Fitting a minibinder to the strands of a cupin barrel

A surface built from beta strands poses two chemical problems for a binder. Its hydrophobic side chains need covering by groups of matching shape, while its charges and exposed backbone need partners to replace any water they lose. The target here, a bacterial Cupin 2 conserved barrel domain-containing protein, presents both problems to an 85-residue minibinder. Every structure and every verdict on binding below comes from prediction, not measurement.

Target sequence: MKKTGRNALTLARGNDLTVVLMALKDQAMLHEHTAPGPITVTVLSGHVEFSTATESEPLRLRIGDAAVCAAHLPHWVKALEDSAFLLMIGGRAE

Starting binder sequence: MSEEEKEFLRKLKKIFIKFFKKAVKEMPNPKKRKIGESMIKILEKIDDDNAEALGGAMRAIMNFLVAEMKEQGKDVQKFRFDLNQ

Structure prediction before any mutation:
């Protein structure tokens, strides 16, 4: 893990889809983002909270859980323990 | 394309199909489930090392999922699926 407790590795980048492997240390955050297209978060290990601007309660995601989130919706992720997840980002909506 | 990149795409494709099968199974509208099942078949036929076609299909599927979620009044949804299948 880097000093900030988060590490990102871009595994694929194309016009239609970007795939990032994210690692977060316990209590680390992926700070607020928006995307031009839909996103998915798929948890490979650990336990995270997935939050959005429109939901009053975060989604709790562990191994075998995925969240799907609409384009342009502000979102952020907090690790509840050391965690890894795939972040898939759709390109521009068409 | 390197062998590592090909293996990554194979794994990504498998994970995405498992996830999308679960999402389709949970759709309340049977006509949308049928559309989703057809999209699964199309994705399964794309060569595992064709990154461009896989990316396009996965984005189209993600847009389809968000459209269905929005019909249900949702901007975000959680799905539980079996990574080990």
């Amino acid at each position: 893990m880097k000093k900030t407790g988060r590490n990102a590795l871009t595994l694929a980048r194309g016009n239609d889809l970007t795939v990032v492997l994210m690692a977060l240390k316990d209590q680390a955050m992926l700070h607020e983002h928006t995307a031009p297209g839909p996103i998915t978060v798929t948890v490979l290990s650990g336990h995270v909270e997935f939050s959005t601007a429109t939901e009053s309660e975060p989604l709790r995601l562990r191994i075998g859980d995925a969240a799907v989130c609409a384009a342009h919706l502000p979102h952020w992720v907090k690790a509840l323990e050391d965690s890894a997840f795939l972040l898939m980002i759709g390109g521009r909506a068409e | 394309m390197s062998e590592e990149e090909k293996e990554f795409l194979r794994k990504l494709k498998k994970i995405f199909i498992k996830f999308f099968k679960k999402a389709v199974k949970e759709m309340p509208n049977p006509k949308k489930r049928k559309i989703g099942e057809s999209m699964i078949k199309i994705l399964e036929k794309i060569d595992d090392d064709n990154a461009e076609a896989l990316g396009g299909a996965m984005r189209a599927i993600m847009n389809f999922l968000v459209a269905e979620m929005k019909e249900q009044g949702k901007d975000v949804q959680k799905f539980r699926f079996d990574l080990n299948q």

In the starting model, the binder's first helix lies across target residues including Leu11, Val19 and Met88, and its third helix covers target Asp16, Leu17 and Pro38. A short binder strand and its flanking loops pair, backbone to backbone, with the target between Gly64 and Ala70. Substitutions are always in the binder, and each mutant is made from the incumbent, the best design so far.

Engineered into the starting design, Leu12Phe and Lys78Arg loosen predicted binding to the target. On the first helix, Phe12 keeps the leucine's contacts with target Val19 and Met88 and adds Leu86. On the strand, Arg78 still hydrogen bonds to the backbone of target Arg60, but loses the lysine's salt bridge to target Asp65 and its contact with Leu59. Keeping a charge does not guarantee keeping its pairing, though either substitution could be responsible. Both are discarded.

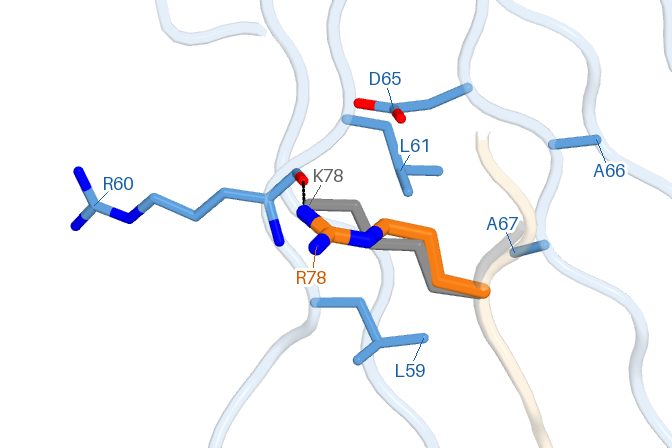
Lys78Arg near target Leu59, Arg60 and Asp65, with the old side chain gray, the new one orange and target residues blue. Dashes in these pictures mark polar contacts in a single prediction; the text goes by what most predictions agree on, which may be fewer bonds.

The Phe19Leu and Asp75Leu substitutions enhance predicted affinity. Leu19, on the first helix, stays against target Thr40 and Ala66 but, in this model, lacks the ring's contact with Val68. In the loop before the strand, Leu75 preserves the backbone hydrogen bond to target Ala70 and adds packing against Ala70 and Leu73. A hydrocarbon plausibly suits that nonpolar patch better than a carboxylate, although the two effects cannot be separated. This mutant becomes the incumbent.

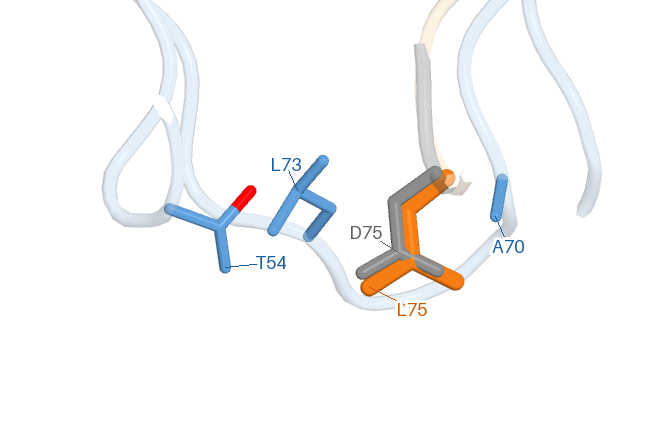
Asp75Leu beside target Thr54, Ala70 and Leu73.

Here is what Leu12Glu and Arg59His do to this binder: they raise its computed affinity. Glu12 still lies against target Val19 and Met88, and gives up Leu86 while forming a salt bridge with target Arg13. Glutamate can do both jobs because its charge sits beyond two methylene groups. On the third helix, His59 trades the arginine's salt bridge with target Asp16 for a hydrogen bond to that residue's backbone, and touches target Pro38 and Gly90. Either change may help, and both are carried forward.

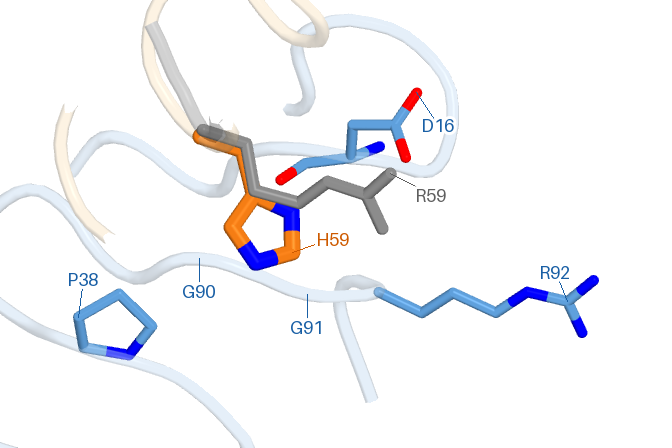
Arg59His among target Asp16, Pro38 and Gly90.

With Gly55Ala in place, the target is predicted to be engaged less well than by the incumbent. Gly55, on the third helix, only grazes target Arg13, Asp16 and Leu17. The added methyl group meets Leu17, but binder Glu12 loses its salt bridge and binder Leu9 its packing with target Arg13. Filling this small space may disturb the arrangement around that arginine. Glycine stays.

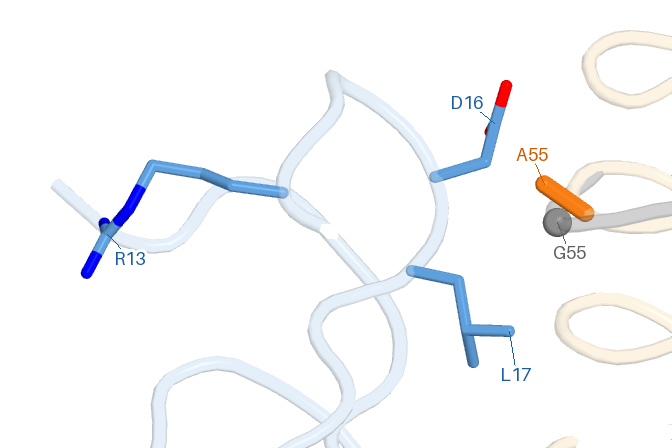
Gly55Ala next to target Arg13, Asp16 and Leu17.

Built into the incumbent, Ile15Phe and Phe79Val weaken modelled binding. On the first helix, Ile15 rests on target Thr42 and Leu86, whereas Phe15 meets Leu44 instead. On the strand, Val79 retains the backbone hydrogen bond to target Ala66 but lacks the ring's packing against Val68. Both substitutions give up existing contacts, so either might account for the decline, and neither is kept.

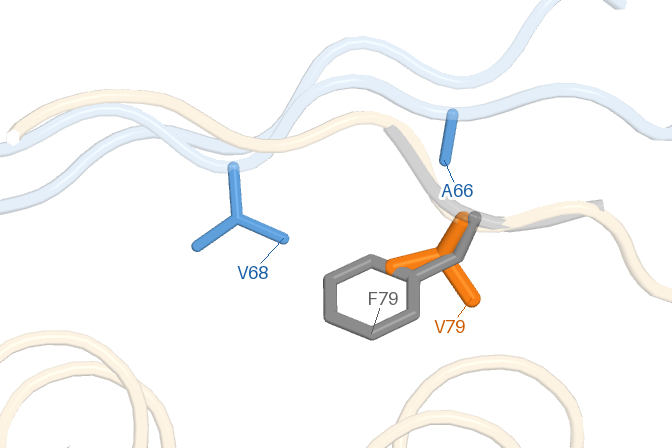
Phe79Val opposite target Ala66 and Val68.

The Asn63Asp and Gln77Met substitutions are roughly neutral for predicted affinity. Asp63, on the third helix, touches target Pro38 as the asparagine does. Met77 maintains the strand's hydrogen bond to target Val68, which uses backbone atoms and so need not depend on the side chain. The incumbent stands.

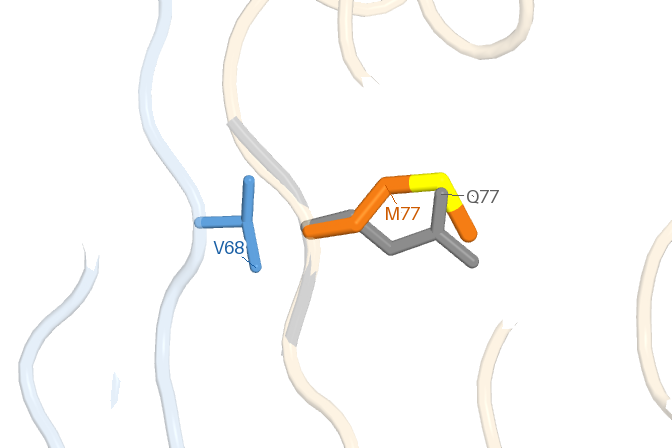
Gln77Met alongside target Val68.

What do Phe8Met and Val76Ala do to this binder? They leave its expected affinity about the same. On the first helix, methionine takes over the ring's contacts with target Leu11 and Leu21, one hydrophobic group standing in for another. On the strand, Ala76 gives up target Phe50, Thr52 and Glu55 and touches Cys69, which may compensate. The pair is not adopted.

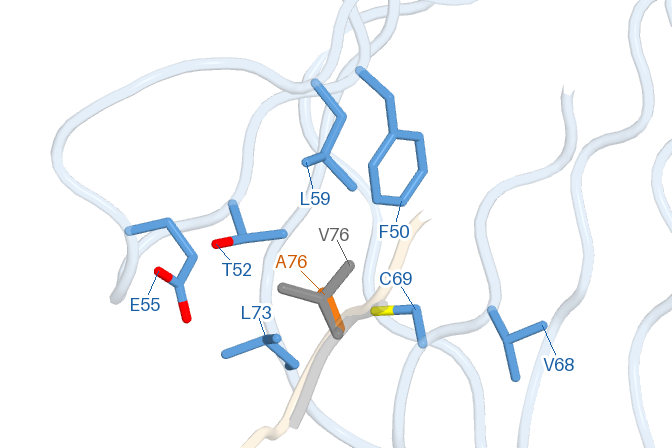
Val76Ala with target Phe50, Thr52, Glu55 and Cys69.

With Glu12Asp and Ile15Trp in place, modelled engagement is far worse than the incumbent's. The shorter Asp12 keeps the salt bridge to target Arg13 but no longer packs against Val19 or Met88. Trp15 holds on to target Leu86 while exchanging Thr42 for Leu44, and binder Leu19 comes away from target Val68. A bulky indole could unsettle the first helix, though this mutant cannot separate that from the shortened acid. Both are dropped.

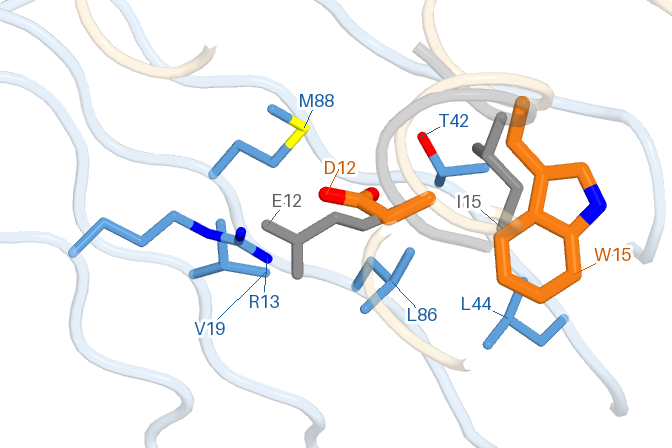
Glu12Asp and Ile15Trp facing target Arg13, Val19, Thr42, Leu44, Leu86 and Met88.

Introduced together, Ile15Gln and Ala51Leu greatly loosen predicted binding. Gln15 loses the isoleucine's packing on target Thr42 and Leu86, merely brushing Thr42 and Leu44. Position 51, on the third helix, makes only glancing contact as either alanine or leucine, yet the salt bridge from binder Glu12 to target Arg13 disappears. A polar amide may be a poor replacement for isoleucine, or the larger leucine may disturb the arginine's surroundings. The incumbent is retained.

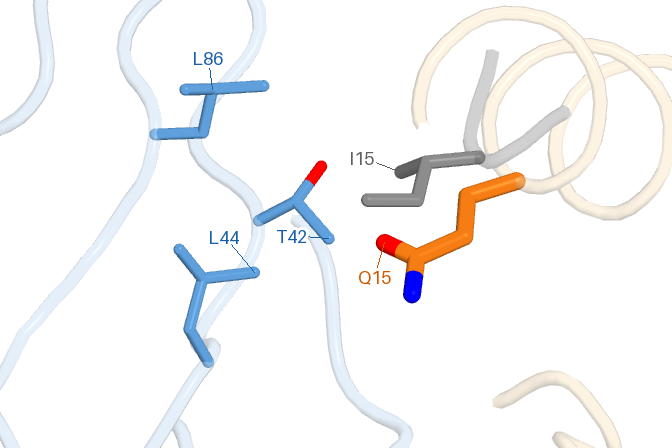
Ile15Gln near target Thr42, Leu44 and Leu86.

The Phe16Ser substitution enhances computed affinity for the target. Despite its small size, serine at this first-helix position still touches target Met88. Further along that helix, binder Glu5 gains contacts with target Leu9 and Leu11, and binder Phe8 with target Leu86; elsewhere, binder Leu65 leaves target Val68. A reasonable inference is that removing the ring lets the helix settle more favorably, so that the benefit appears away from the substitution. Ser16 joins the incumbent.

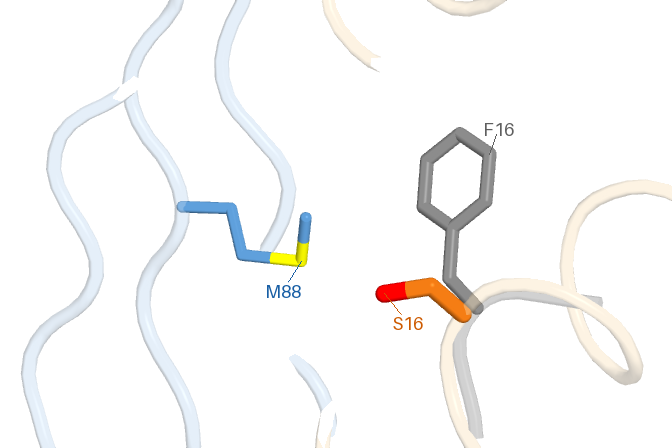
Phe16Ser beside target Met88.

Here is what Glu12Asp and Lys78Trp do: they keep predicted affinity essentially unchanged. Asp12 retains the salt bridge to target Arg13 and the packing on Val19 and Leu86, losing Met88. Trp78 lies against target Leu59, Leu61 and Asp65 without the lysine's salt bridge or hydrogen bond, its broad ring perhaps making up for them. Tolerance of aspartate here casts suspicion on Ile15Trp in the earlier pairing, although the background differs. Neither substitution is taken up.

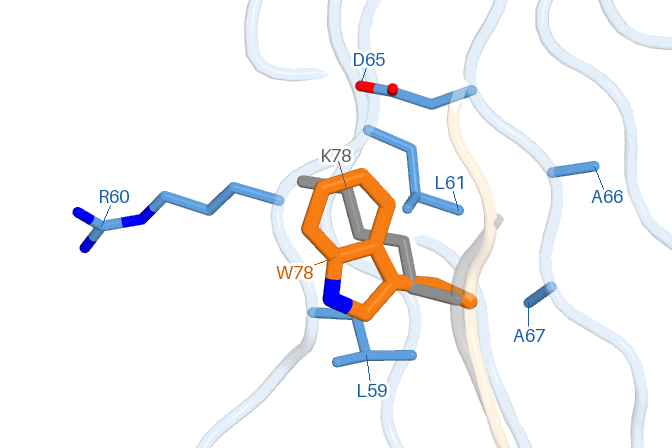
Lys78Trp against target Leu59, Leu61 and Asp65.

With Lys13Leu in place, the target is expected to be engaged far worse than by the incumbent. Binder Lys13, on the first helix, scarcely reaches target Arg13, and the leucine makes no consistent target contact. Binder Glu5 loses target Leu9 and Leu11, and binder Leu9 also loses target Leu11. The helix may shift, but the contacts at position 13 do not explain so large an effect. Lysine stays.

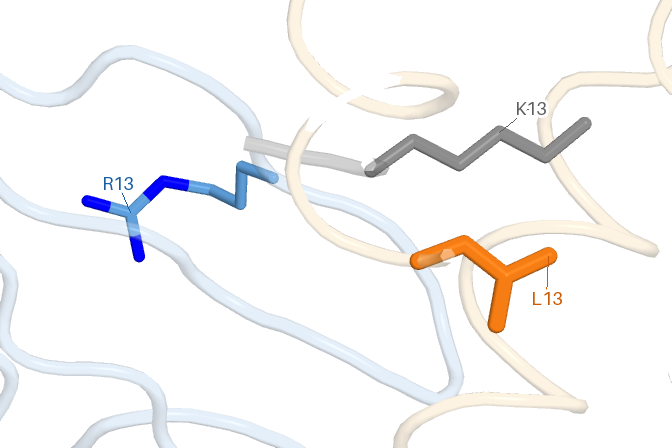
Binder substitution Lys13Leu near target Arg13.

Engineered into the incumbent, Asn63Ser preserves modelled binding. Asparagine rests against target Pro38, while the shorter serine hardly reaches it, suggesting that this contact contributes little. With no clear gain, Asn63 remains.

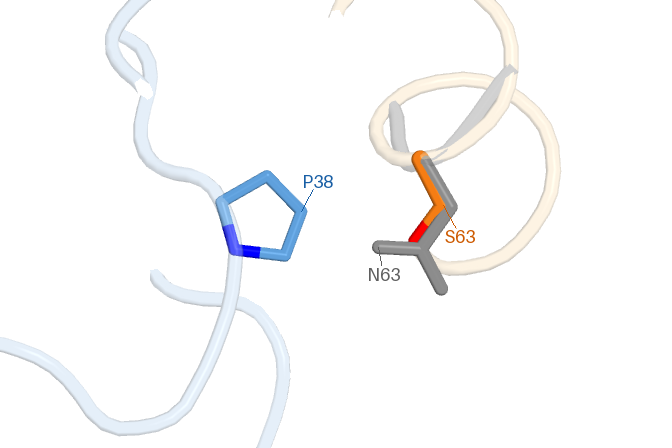
Asn63Ser next to target Pro38.

The His59Arg and Asn63Phe substitutions are about neutral with respect to computed affinity. Arg59 hydrogen bonds to the backbone of target Gly91 and Arg92, replacing the histidine's bond to Asp16. Phe63 keeps target Pro38 and extends over Gly91, Arg92 and Ala93. Those added contacts lie at the end of the target chain, where mobility might limit their worth, or the substitutions may offset each other. The incumbent is unchanged.

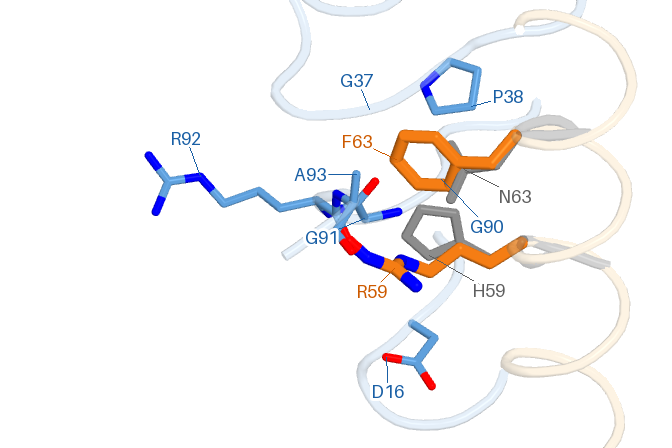
His59Arg and Asn63Phe with target Asp16, Pro38 and Gly90 through Ala93.

Here is the effect of Leu19Phe and Phe79Leu: they sharply lower predicted affinity. Phe19 touches the same target residues as the leucine, Thr40, Ala66 and Val68, but binder Ile15, a helical turn away, loses target Thr42 and Leu86. Leu79 keeps its backbone bond to target Ala66 and, like valine before it, loses Val68. Crowding at position 19 and lost packing at position 79 are both plausible causes. The pair is rejected.

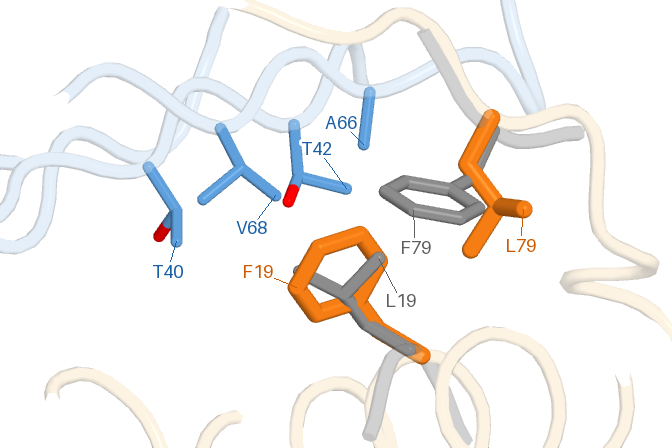
Leu19Phe and Phe79Leu around target Thr40, Thr42, Ala66 and Val68.

With Glu5Gln in place, the target is predicted to be engaged about as well as by the incumbent. Near the start of the first helix, glutamine keeps the contact with target Leu11 and lets go of target Leu9. Neither that contact nor the negative charge seems essential by itself. Glu5 is retained.

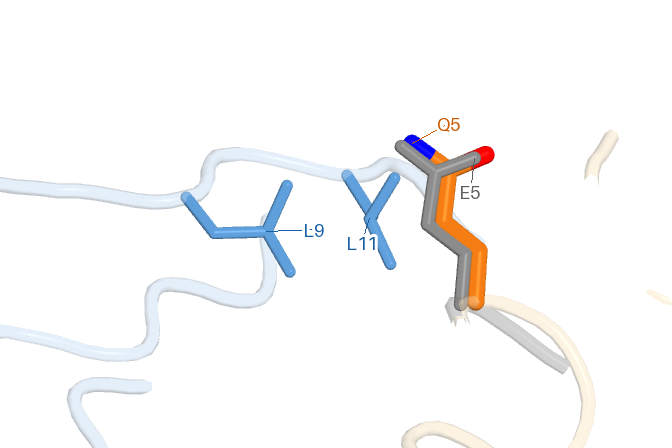
Glu5Gln beside target Leu9 and Leu11.

Placed in the incumbent, Glu12Gln preserves computed binding. The salt bridge to target Arg13 becomes a hydrogen bond, while packing on target Val19, Leu86 and Met88 persists. A neutral polar partner of similar shape apparently serves the arginine about as well as a charged one. The incumbent keeps glutamate.

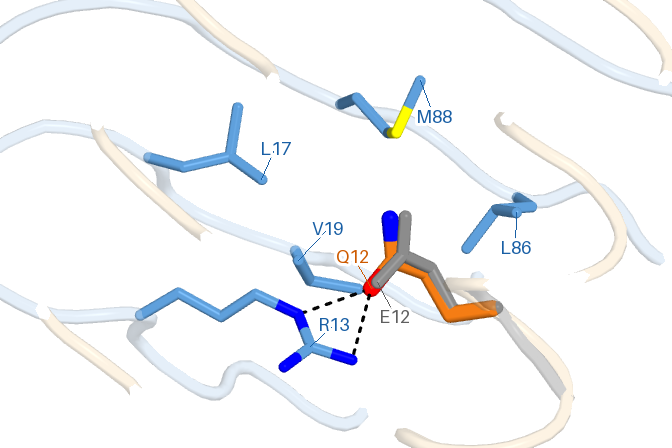
Glu12Gln among target Arg13, Val19, Leu86 and Met88.

The Glu5Gln and Glu12Leu substitutions reduce predicted affinity. Gln5 now has no stable hold on the target. Leu12 covers target Val19, Leu86 and Met88 as glutamate does, but cannot pair with target Arg13, and binder Leu9 loses its backbone hydrogen bond with that arginine too. Since Glu5Gln alone is neutral, the missing polar group at position 12 is the likelier cause. This mutant is set aside.

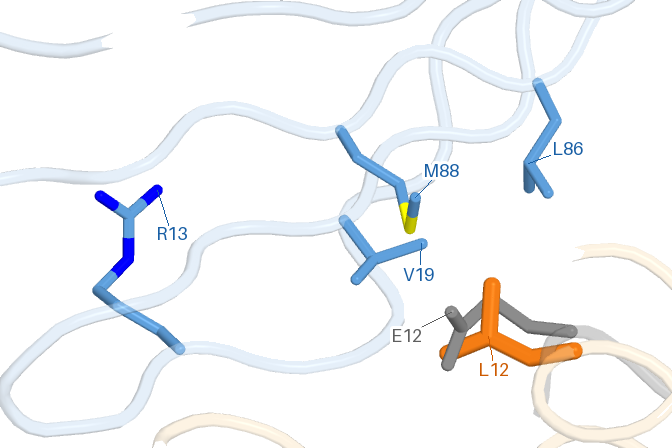
Glu12Leu facing target Arg13, Val19, Leu86 and Met88.

Here is what Ala51Met does to this binder: it leaves modelled affinity much as it was. Alanine already touches target Arg13 in the incumbent, and methionine does the same without finding another partner, so its extra length seems to add little. Ala51 stays.

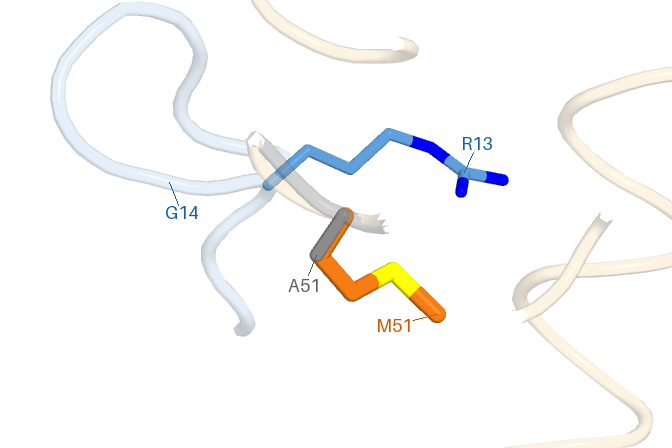
Ala51Met near target Arg13 and Gly14.

The best design overall carries Leu12Glu, Phe16Ser, Phe19Leu, Arg59His and Asp75Leu. It is predicted to bind far better than the starting design, and its interface is modelled with confidence.

Final binder sequence: MSEEEKEFLRKEKKISIKLFKKAVKEMPNPKKRKIGESMIKILEKIDDDNAEALGGAMHAIMNFLVAEMKEQGKLVQKFRFDLNQ

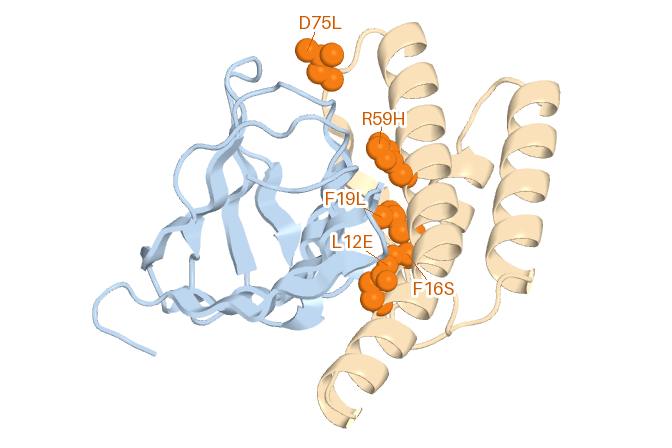
The whole final complex, with the target pale blue, the binder pale orange and the side chains that differ from the start as orange spheres.

The predictions favor a first helix that covers the target's hydrophobic strands without excess bulk. That means phenylalanine or methionine at binder position 8, isoleucine at 15, leucine at 19 and a small serine at 16, the only improvement isolated by a single substitution. At position 12 they favor a side chain that both packs and offers a polar partner to target Arg13: glutamate, glutamine or, in one pairing, aspartate. They argue against leucine there, and against Lys13Leu. Every mutant replacing Ile15 also fares worse, although each carries a second substitution.

On the third helix, the models favor glycine over alanine at binder position 55 and accept several side chains at 63, with histidine or arginine at 59 bonding to target backbone. Binder Met58 and Met62 supply hydrophobic packing but are untested. Along the strand and its loops, the favored design pairs its backbone with the target through positions 75, 77, 79 and 81, sets Leu75 against target Ala70 and Leu73, and uses Lys78 to bridge to target Asp65, though tryptophan is tolerated there in one pairing. It also keeps the ring of Phe79 on target Val68; on the evidence of paired substitutions, the predictions favor avoiding smaller aliphatic side chains at that position.